# A nanobody against an AlpA family regulator

The target is an AlpA family phage regulatory protein from Comamonas, possibly just one domain of it. Its binding site spans helices and loops, with a hydrophobic patch of valines and leucines bordered by polar and charged side chains.

Target sequence: MEATWRLQAVVIRLPELLRTLGISRSTVYLKINPGSKYYDRKFPKPIKLGNKAVGWLLHDVVSYVNELKKGY

Starting nanobody: QVQLVESGGGLVQAGGSLRLSCAASGATSRITIMTWFRQAPGKEREFVAAVLWGSGKSTYLPSVKGRFTISRDNAKNTVYLQMSSLKPEDTAVYYCGGYAADPDRPGVLYGYWGQGTQVTVSS

Predicted structure:
């Protein structure tokens, strides 16, 4: 089986994202907004989960953290 | 601070199994992610698996998904990597890693690493 980890998405919601990264809700919105001076183009993009729910792919979050602390 | 100590590595034949352990001590309540990485000689360190401390959700390197399982024992502050169907290409030093949030400095994650444990898979 050729496993494509992008196709087996594990998703986390905002409260878990905040705990995992140690950041505030407002920080998330500043990091994802291209118009913000705190915009972080490498920050994981939210995905629509249907209805009015959004989340983040766990792999994207883990990859982001690993890039911040490479070699640490 | 956090200290991480790996154990459980060794020599195993292809198709075999090993269970790695990573014992965490110190200020472990601030850990938010536990990870396994591996590094083969002459290669860069490679992500293997991660588990979120709070929910237990996990993600894997595609080449090990279905063969490796990461898990956490909350009572022992220990993370495991159960490896099965091992292949010679799994030969590497396996490192346990962890990231801890600083409640006094929002947005800061501290990374911690163990010393590594050798896994050798013979053909």
């Amino acid at each position: 089986m050729e496993a494509t980890w992008r196709l087996q998405a594990v998703v986390i919601r905002l409260p878990e994202l905040l705990r995992t990264l140690g950041i505030s809700r407002s920080t998330v919105y500043l990091k994802i907004n291209p118009g913000s001076k705190y915009y972080d183009r490498k920050f994981p993009k939210p995905i629509k989960l249907g209805n009015k729910a959004v989340g983040w792919l766990l792999h994207d979050v883990v990859s982001y953290v690993n890039e911040l602390k490479k070699g640490y | 601070q956090v200290q991480l100590v790996e154990s459980g590595g060794g020599l195993v034949q292809a198709g075999g199994s090993l269970r790695l352990s990573c014992a965490a001590s110190g200020a472990t309540s601030r850990i938010t992610i536990m990870t396994w990485f591996r590094q083969a000689p002459g290669k860069e360190r490679e992500f293997v698996a991660a588990v979120l401390w709070g929910s237990g959700k996990s993600t894997y390197l595609p080449s090990v998904k279905g063969r490796f399982t990461i898990s956490r024992d909350n009572a022992k502050n220990t993370v495991y990597l159960q490896m099965s169907s091992l292949k010679p290409e799994d030969t590497a030093v396996y490192y346990c890693g962890g990231y801890a949030a600083d409640p006094d400095r929002p947005g800061v994650l501290y990374g911690y690493w163990g010393q590594g444990t050798q896994v050798t898979v013979s053909s």

Every structure and outcome here is computed, and none of these binders has been made or assayed. Numbering is sequential along each chain and follows no antibody scheme. Each variant is built on the incumbent, the best design so far, and compared with it. Swapped residues always belong to the binder.

## Aspartate in place of Ser55

Ser55, in CDR2, hydrogen-bonds to the target's Glu16. Introduced into the binder, aspartate here compromises predicted affinity. The hydrogen bond disappears, as does the salt bridge from binder Lys57 to Glu16. Repulsion between neighbouring carboxylates is the likely cause.

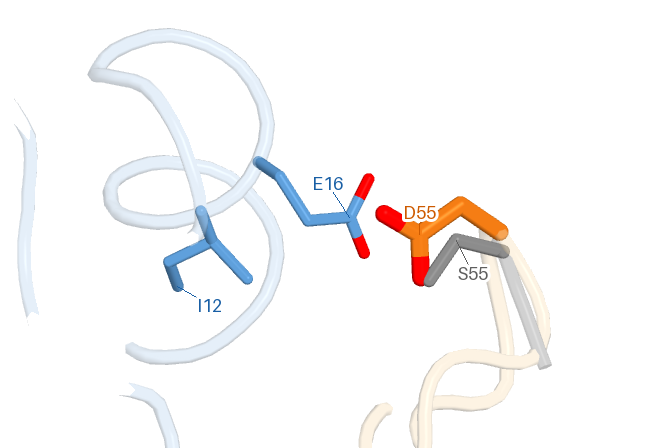
Aspartate in place of Ser55 near target Ile12 and Glu16, with the old side chain gray, the new one orange and target residues blue. These views use one predicted model apiece and draw its polar contacts as dashes; the text counts only contacts that most of the models share.

## Swaps at Thr32, Ser58, Gly107 and Tyr110

This variant puts alanine in place of Thr32, leucine of Ser58, asparagine of Gly107 and glutamate of Tyr110. Thr32 and Gly107 hydrogen-bond to the target backbone at Thr20 and Gly22, respectively; the others only graze the target.

My guess from the modelling is that the set greatly weakens binding. No reliable pose emerges, so no new contacts can be read and no single swap blamed.

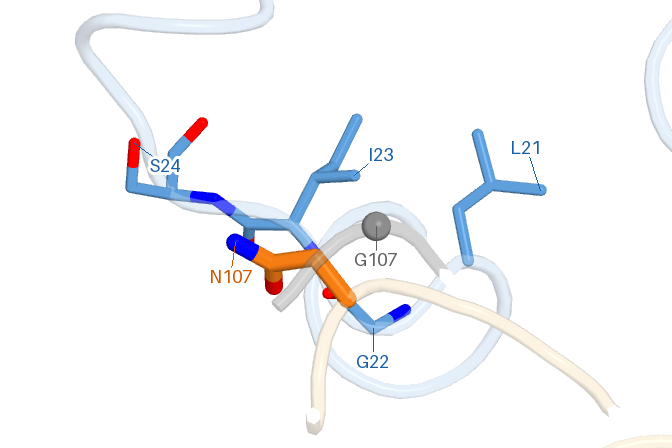
Asparagine in place of Gly107, overlaid on the earlier pose, near target Leu21, Gly22, Ile23 and Ser24.

## Swaps at Thr32, Ser55 and Thr59

Glutamine goes in place of Thr32, and tyrosines in place of Ser55 and Thr59. The originals meet target Thr20, Glu16 and Leu58, respectively.

For predicted binding, the combination is highly detrimental. The model cannot place the binder with confidence, perhaps because these larger side chains crowd the interface.

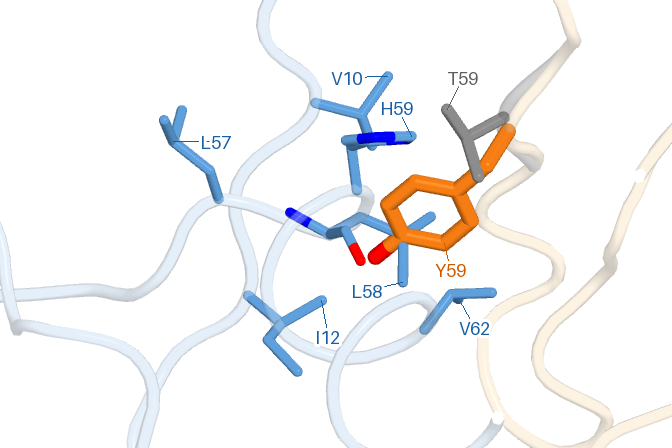
Tyrosine in place of Thr59, overlaid on the earlier pose, near target Leu58, His59 and Val62.

## Swaps at Leu52, Lys57, Ser58 and Gly111

Here glycine stands in place of Leu52, proline of Lys57, threonine of Ser58 and tyrosine of Gly111. Leu52 rests against target Ile12, Glu16 and Leu58. Lys57 touches target Val10, bonds to the Val11 backbone and pairs with Glu16. The others make glancing contact.

The variant is predicted to be a far looser binder, with no dependable pose. Stripping both a hydrophobic side chain and a positive charge from CDR2 is a plausible cause.

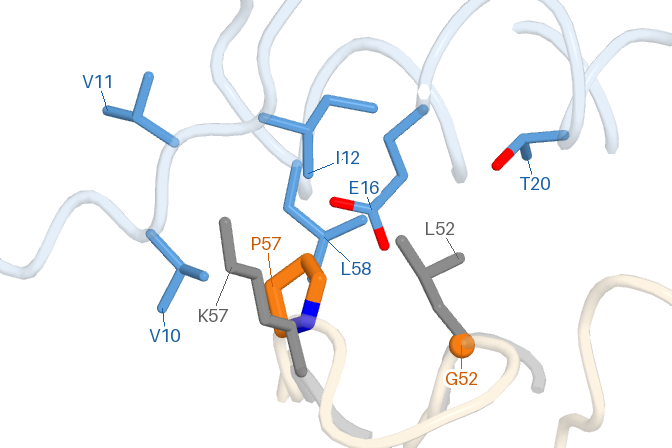
Proline in place of Lys57 and glycine in place of Leu52, overlaid on the earlier pose, near target Val10, Ile12, Glu16 and Leu58.

## Swaps at Thr32, Ile33, Ser55 and Ser58

We try aspartate in place of Thr32, valine of Ile33, isoleucine of Ser55 and glycine of Ser58. Thr32 and Ile33 flank target Thr20, with Ile33 also reaching Val65. Ser55 bonds to target Glu16, and Ser58 skims the surface.

Computed affinity is severely compromised, and the pose is uncertain. One suspect is aspartate, which normally cannot donate a side-chain hydrogen bond as threonine does.

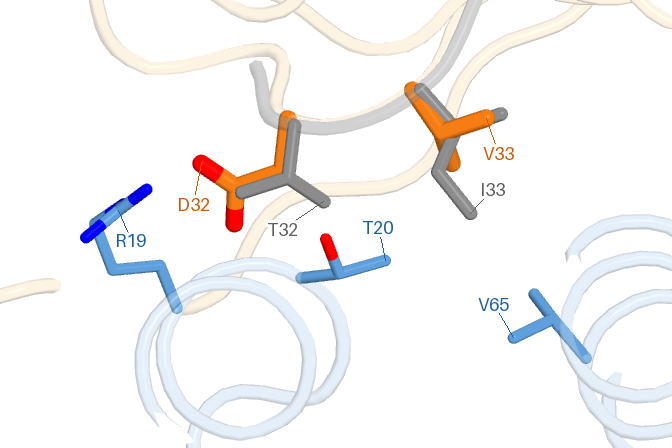
Aspartate in place of Thr32 and valine in place of Ile33, overlaid on the earlier pose, near target Arg19, Thr20 and Val65.

## Serine in place of Thr59

Thr59 lies against the target's Leu58. I expect from the prediction that serine weakens binding. It still touches Leu58, so the contacts offer no clear explanation, though losing a methyl group may loosen the fit.

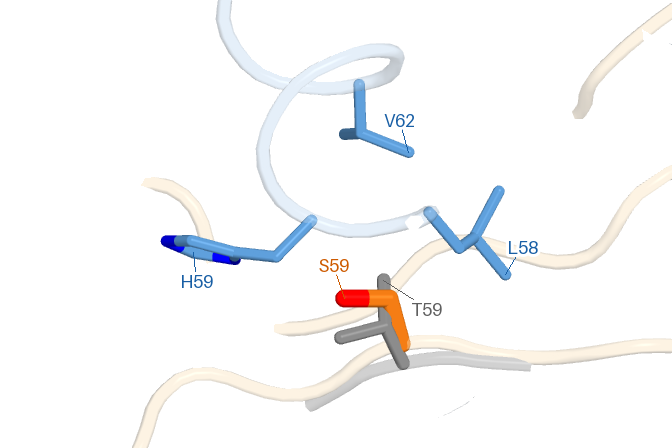
Serine in place of Thr59 near target Leu58, His59 and Val62.

## Swaps at Thr35, Gly54, Lys57 and Gly111

Asparagine goes in place of Thr35, arginines in place of Gly54 and Lys57, and lysine in place of Gly111. Thr35 and Gly54 have no lasting contacts, Gly111 brushes target Tyr72, and Lys57 engages target Val10, Val11 and Glu16.

As far as predicted binding goes, the set is beneficial, and this variant becomes the incumbent. Arg57 keeps the lysine's contacts, and Arg54 lies against target Arg19 despite their like charges. Asn35 and Lys111 graze target Asn66, while binder Tyr99 gains contacts with target Val65 and Asn66. The broader interface may explain the gain, but no swap can be singled out.

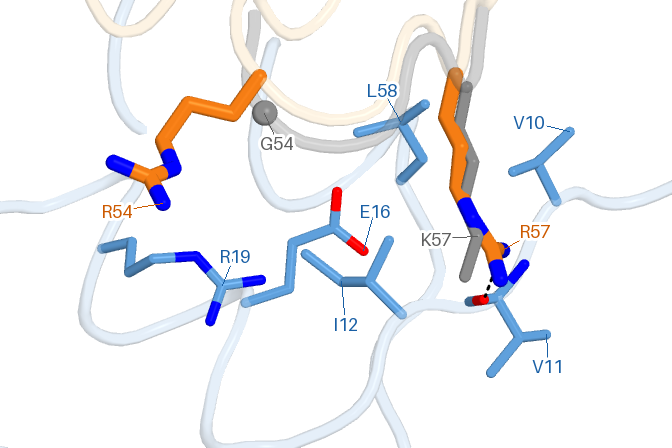
Arginines in place of Lys57 and Gly54 near target Val10, Val11, Glu16 and Arg19.

## Phenylalanine in place of Leu52

Leu52 now sits against target Glu16 and Leu58. Phenylalanine likely makes a much looser binder, and the model finds no trustworthy pose. The space probably cannot accommodate a rigid aromatic ring.

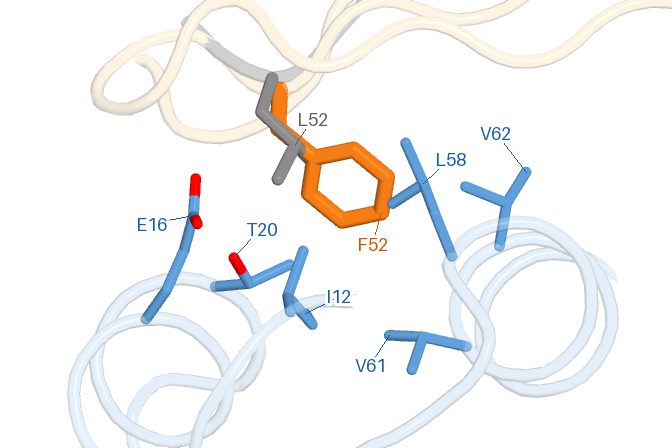
Phenylalanine in place of Leu52, overlaid on the earlier pose, near target Ile12, Glu16, Leu58 and Val62.

## Swaps at Ala50, Arg54 and Arg57

This variant has leucine in place of Ala50, phenylalanine of Arg54 and glycine of Arg57. Ala50 touches target Val62, Arg54 touches Arg19, and Arg57 engages Val10, Val11 and Glu16.

Predicted affinity is badly compromised, with no credible pose. Crowding at position 50 or loss of the charge partner for target Glu16 could be responsible.

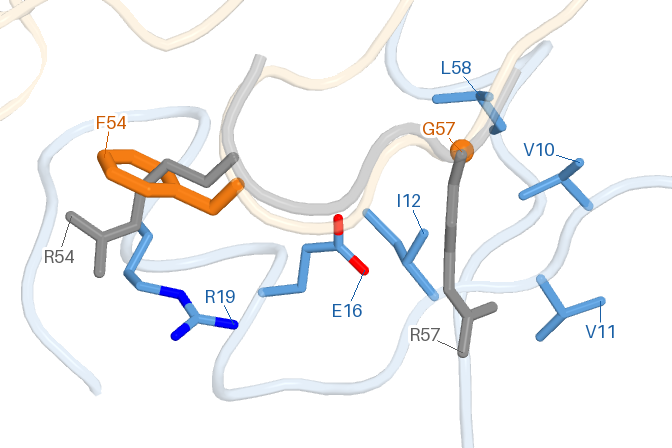
Glycine in place of Arg57 and phenylalanine in place of Arg54 near target Val10, Glu16 and Arg19.

## Swaps at Ser58, Tyr99, Pro106 and Val108

Glutamate goes in place of Ser58, lysine of Tyr99, alanine of Pro106 and isoleucine of Val108. Tyr99 hydrogen-bonds to target Asn66 and the Val65 backbone, and Val108 rests on target Gly71 and Tyr72. The others touch only lightly.

My reading of the prediction is that binding weakens sharply. Without a settled pose, the cause remains open.

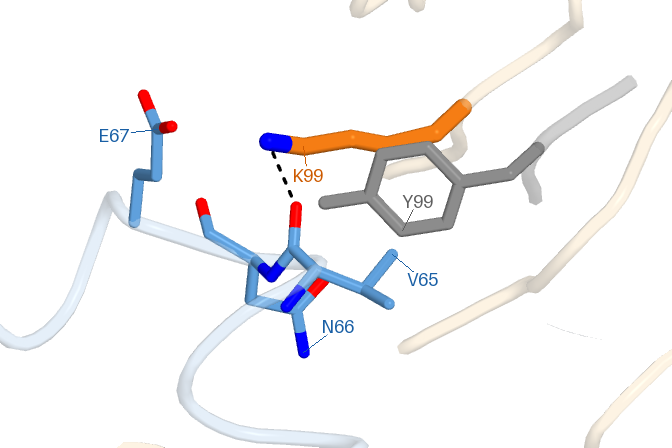
Lysine in place of Tyr99 near target Val65, Asn66 and Glu67.

## Asparagine in place of Tyr99

Tyr99, in CDR3, both presses against and hydrogen-bonds to target Val65 and Asn66. For modelled binding, asparagine is beneficial, and this variant takes over as the incumbent. Asn99 retains only contact with Val65, so the contacts do not explain the gain. A smaller side chain may simply fit more comfortably.

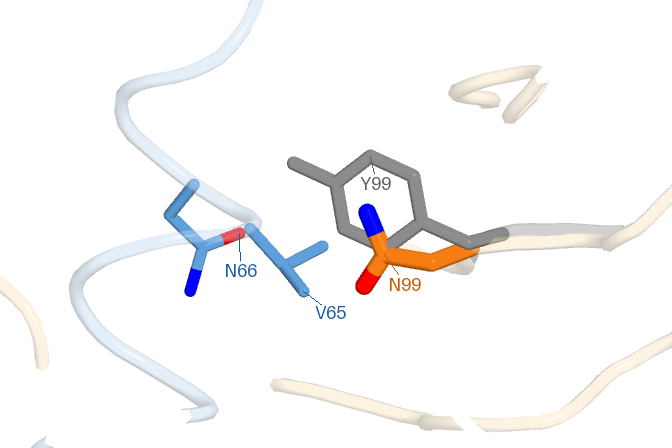
Asparagine in place of Tyr99 near target Val65 and Asn66.

## Swaps at Thr32, Leu52 and Gly107

We try alanine in place of Thr32, valine of Leu52 and proline of Gly107. Thr32 and Gly107 bond to the target backbone at Thr20 and Gly22, and Leu52 touches target Glu16 and Leu58.

The predicted result is a looser binder. Both hydrogen bonds vanish, although Ala32 still touches target Thr20 and Pro107 meets Ile23. Val52 reaches only Leu58, and binder Arg57 loses its bond to target Val11. These losses probably add up.

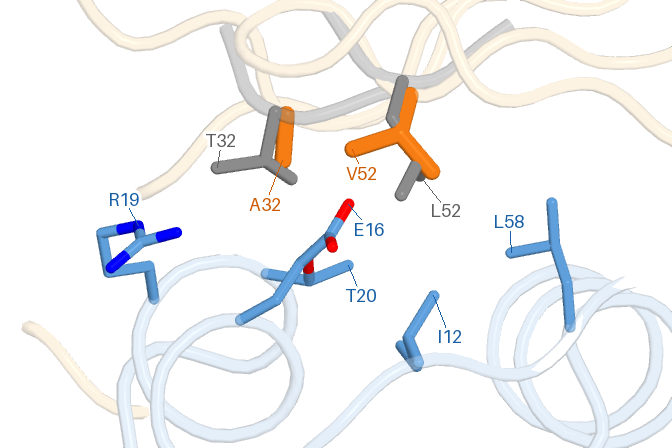
Valine in place of Leu52 and alanine in place of Thr32 near target Glu16, Thr20 and Leu58.

## Swaps at Thr32, Ser58 and Tyr110

Serine goes in place of Thr32, threonine of Ser58 and arginine of Tyr110. Thr32 rests on target Thr20 and bonds to its backbone, Ser58 grazes target Val10 and Leu58, and Tyr110 now has no persistent contact.

Together the swaps improve predicted affinity, giving a new incumbent. Ser32 keeps the hydrogen bond, Thr58 still only grazes, and Arg110 forms nothing lasting. Binder Leu109 even loses target Leu21, so the contacts leave the improvement unexplained.

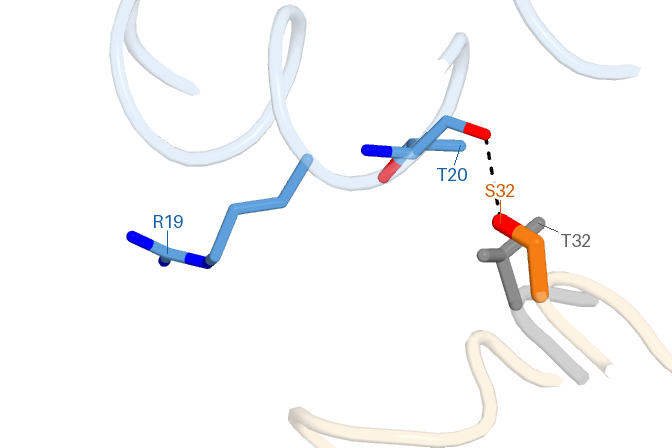
Serine in place of Thr32 near target Arg19 and Thr20.

## Swaps at Ser32, Asn35 and Arg54

Here methionine stands in place of Ser32, lysine of Asn35 and tyrosine of Arg54. In the incumbent, Ser32 bonds to target Thr20, Asn35 bonds to Asn66, and Arg54 touches Arg19.

My guess from the model is that binding weakens greatly. Lys35 still bonds to target Asn66, but Met32 merely brushes Arg19 and Thr20, and Tyr54 finds no regular partner. The lost hydrogen bond and Arg19 contact may share the blame.

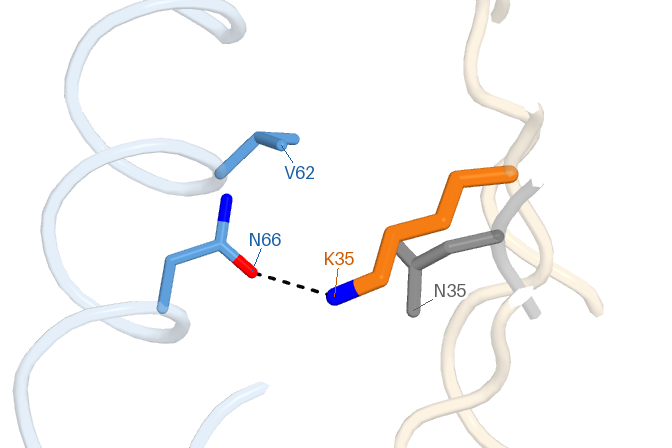
Lysine in place of Asn35 near target Val62 and Asn66.

## Swaps at Arg54, Arg57 and Leu109

Glycine goes in place of Arg54, isoleucine of Arg57 and serine of Leu109. Arg54 touches target Arg19, Arg57 touches Val10 and pairs with Glu16, and Leu109 covers Val65.

For predicted binding, this is strongly detrimental. Gly54 loses contact, Ser109 hardly reaches target Val65, and Ile57 meets Val10 and Leu58 but cannot pair with Glu16. A salt bridge from binder Glu44 to target Lys69 also disappears. The new packing seems a poor exchange for these losses.

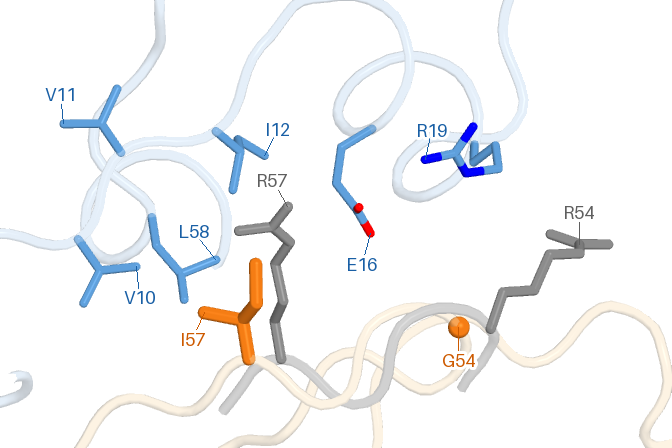
Isoleucine in place of Arg57 and glycine in place of Arg54 near target Val10, Glu16, Arg19 and Leu58.

## Alanine in place of Ser55

Ser55 still hydrogen-bonds to target Glu16. With alanine, the binder is predicted to be neither tighter nor looser, and the incumbent stays. Ala55 only skims Glu16, while binder Thr59 gains a bond to target Gln8. The serine's bond appears dispensable, suggesting that aspartate's earlier cost came from its charge.

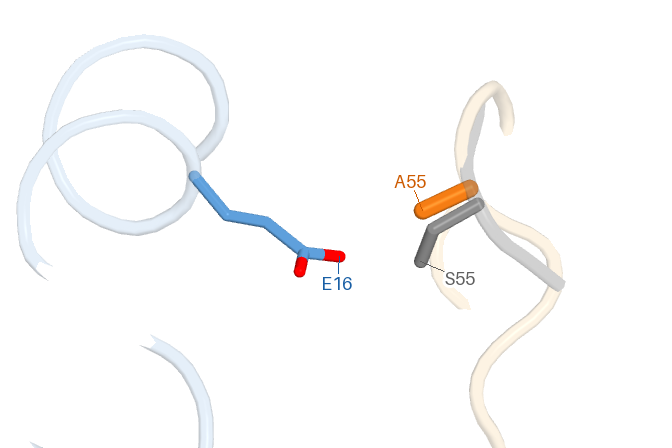
Alanine in place of Ser55 near target Glu16.

## Methionine in place of Ala50

Ala50 sits against target Val62. Introduced here, methionine severely compromises predicted affinity. It touches target Leu58 as well as Val62, but binder Asn99 loses a hydrogen bond to target Asn66 that it has in the incumbent. The extra bulk probably disturbs a close fit, so more contact need not help.

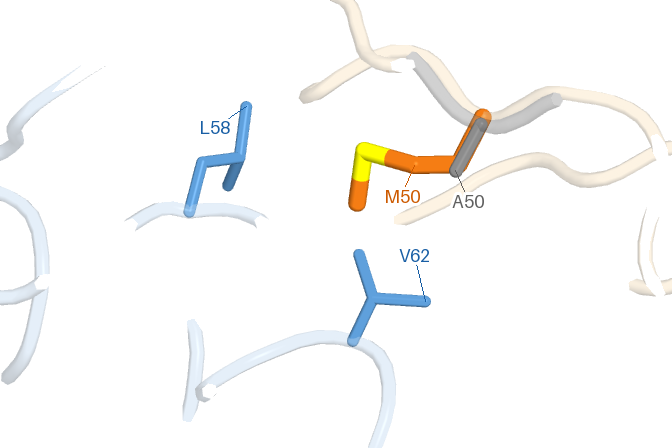
Methionine in place of Ala50 near target Leu58 and Val62.

## Swaps at Asn35, Arg57 and Thr59

This variant has leucine in place of Asn35, histidine of Arg57 and glutamate of Thr59. Asn35 bonds to target Asn66, Arg57 touches Val10 and pairs with Glu16, and Thr59 rests on Leu58 and Val62.

I expect from the modelling that binding weakens greatly. The pose shifts: Leu35 lies against target Val65 and Asn66, His57 keeps only Val10, and Glu59 bonds to target His59. The new contacts apparently cannot offset the lost salt bridges to target Glu16 and Lys69.

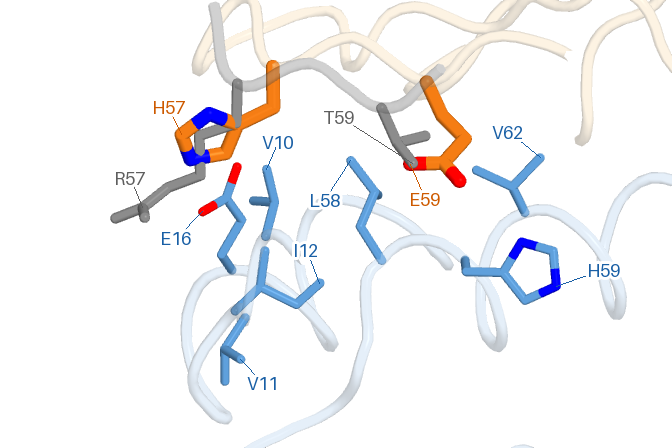
Histidine in place of Arg57 and glutamate in place of Thr59 near target Val10, Glu16, Leu58 and His59.

## What this target wants from a binder

The best design carries Ser32, Asn35, Arg54, Arg57, Thr58, Asn99, Arg110 and Lys111 as its swaps. It is predicted to bind far better than the starting nanobody, with a confidently modelled interface.

Final sequence: QVQLVESGGGLVQAGGSLRLSCAASGATSRISIMNWFRQAPGKEREFVAAVLWRSGRTTYLPSVKGRFTISRDNAKNTVYLQMSSLKPEDTAVYYCGGNAADPDRPGVLRKYWGQGTQVTVSS

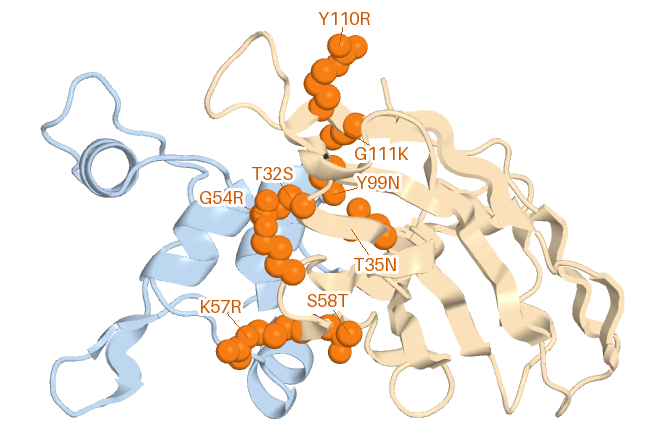
The final complex, with the target pale blue, the binder pale orange and side chains that differ from the start as orange spheres.

The predictions favor a snug hydrophobic centre. Binder Ala50, Leu52 and Thr59 cover target Leu58 and Val62, helped by framework Phe47, while binder Ile33 and Leu109 cover target Val65. Position 50 does best small, position 52 suits leucine over phenylalanine, and position 59 suits threonine over serine.

Around that centre, they favor matched polar groups: arginine or lysine at 57 for target Glu16, a small hydroxyl side chain at 32 for the Thr20 backbone, and asparagines at 35 and 99 beside Asn66. Binder Arg54 rests on target Arg19, and binder Glu44 and Lys111 pair with target Lys69 and Glu67. Of these polar choices, only Asn99 is tested alone, so the rest are less certain.

Position 55 tolerates serine or alanine. The predictions argue against an acid there, against added bulk at 50 or 52, and, more tentatively, against giving up the positive charge at 57.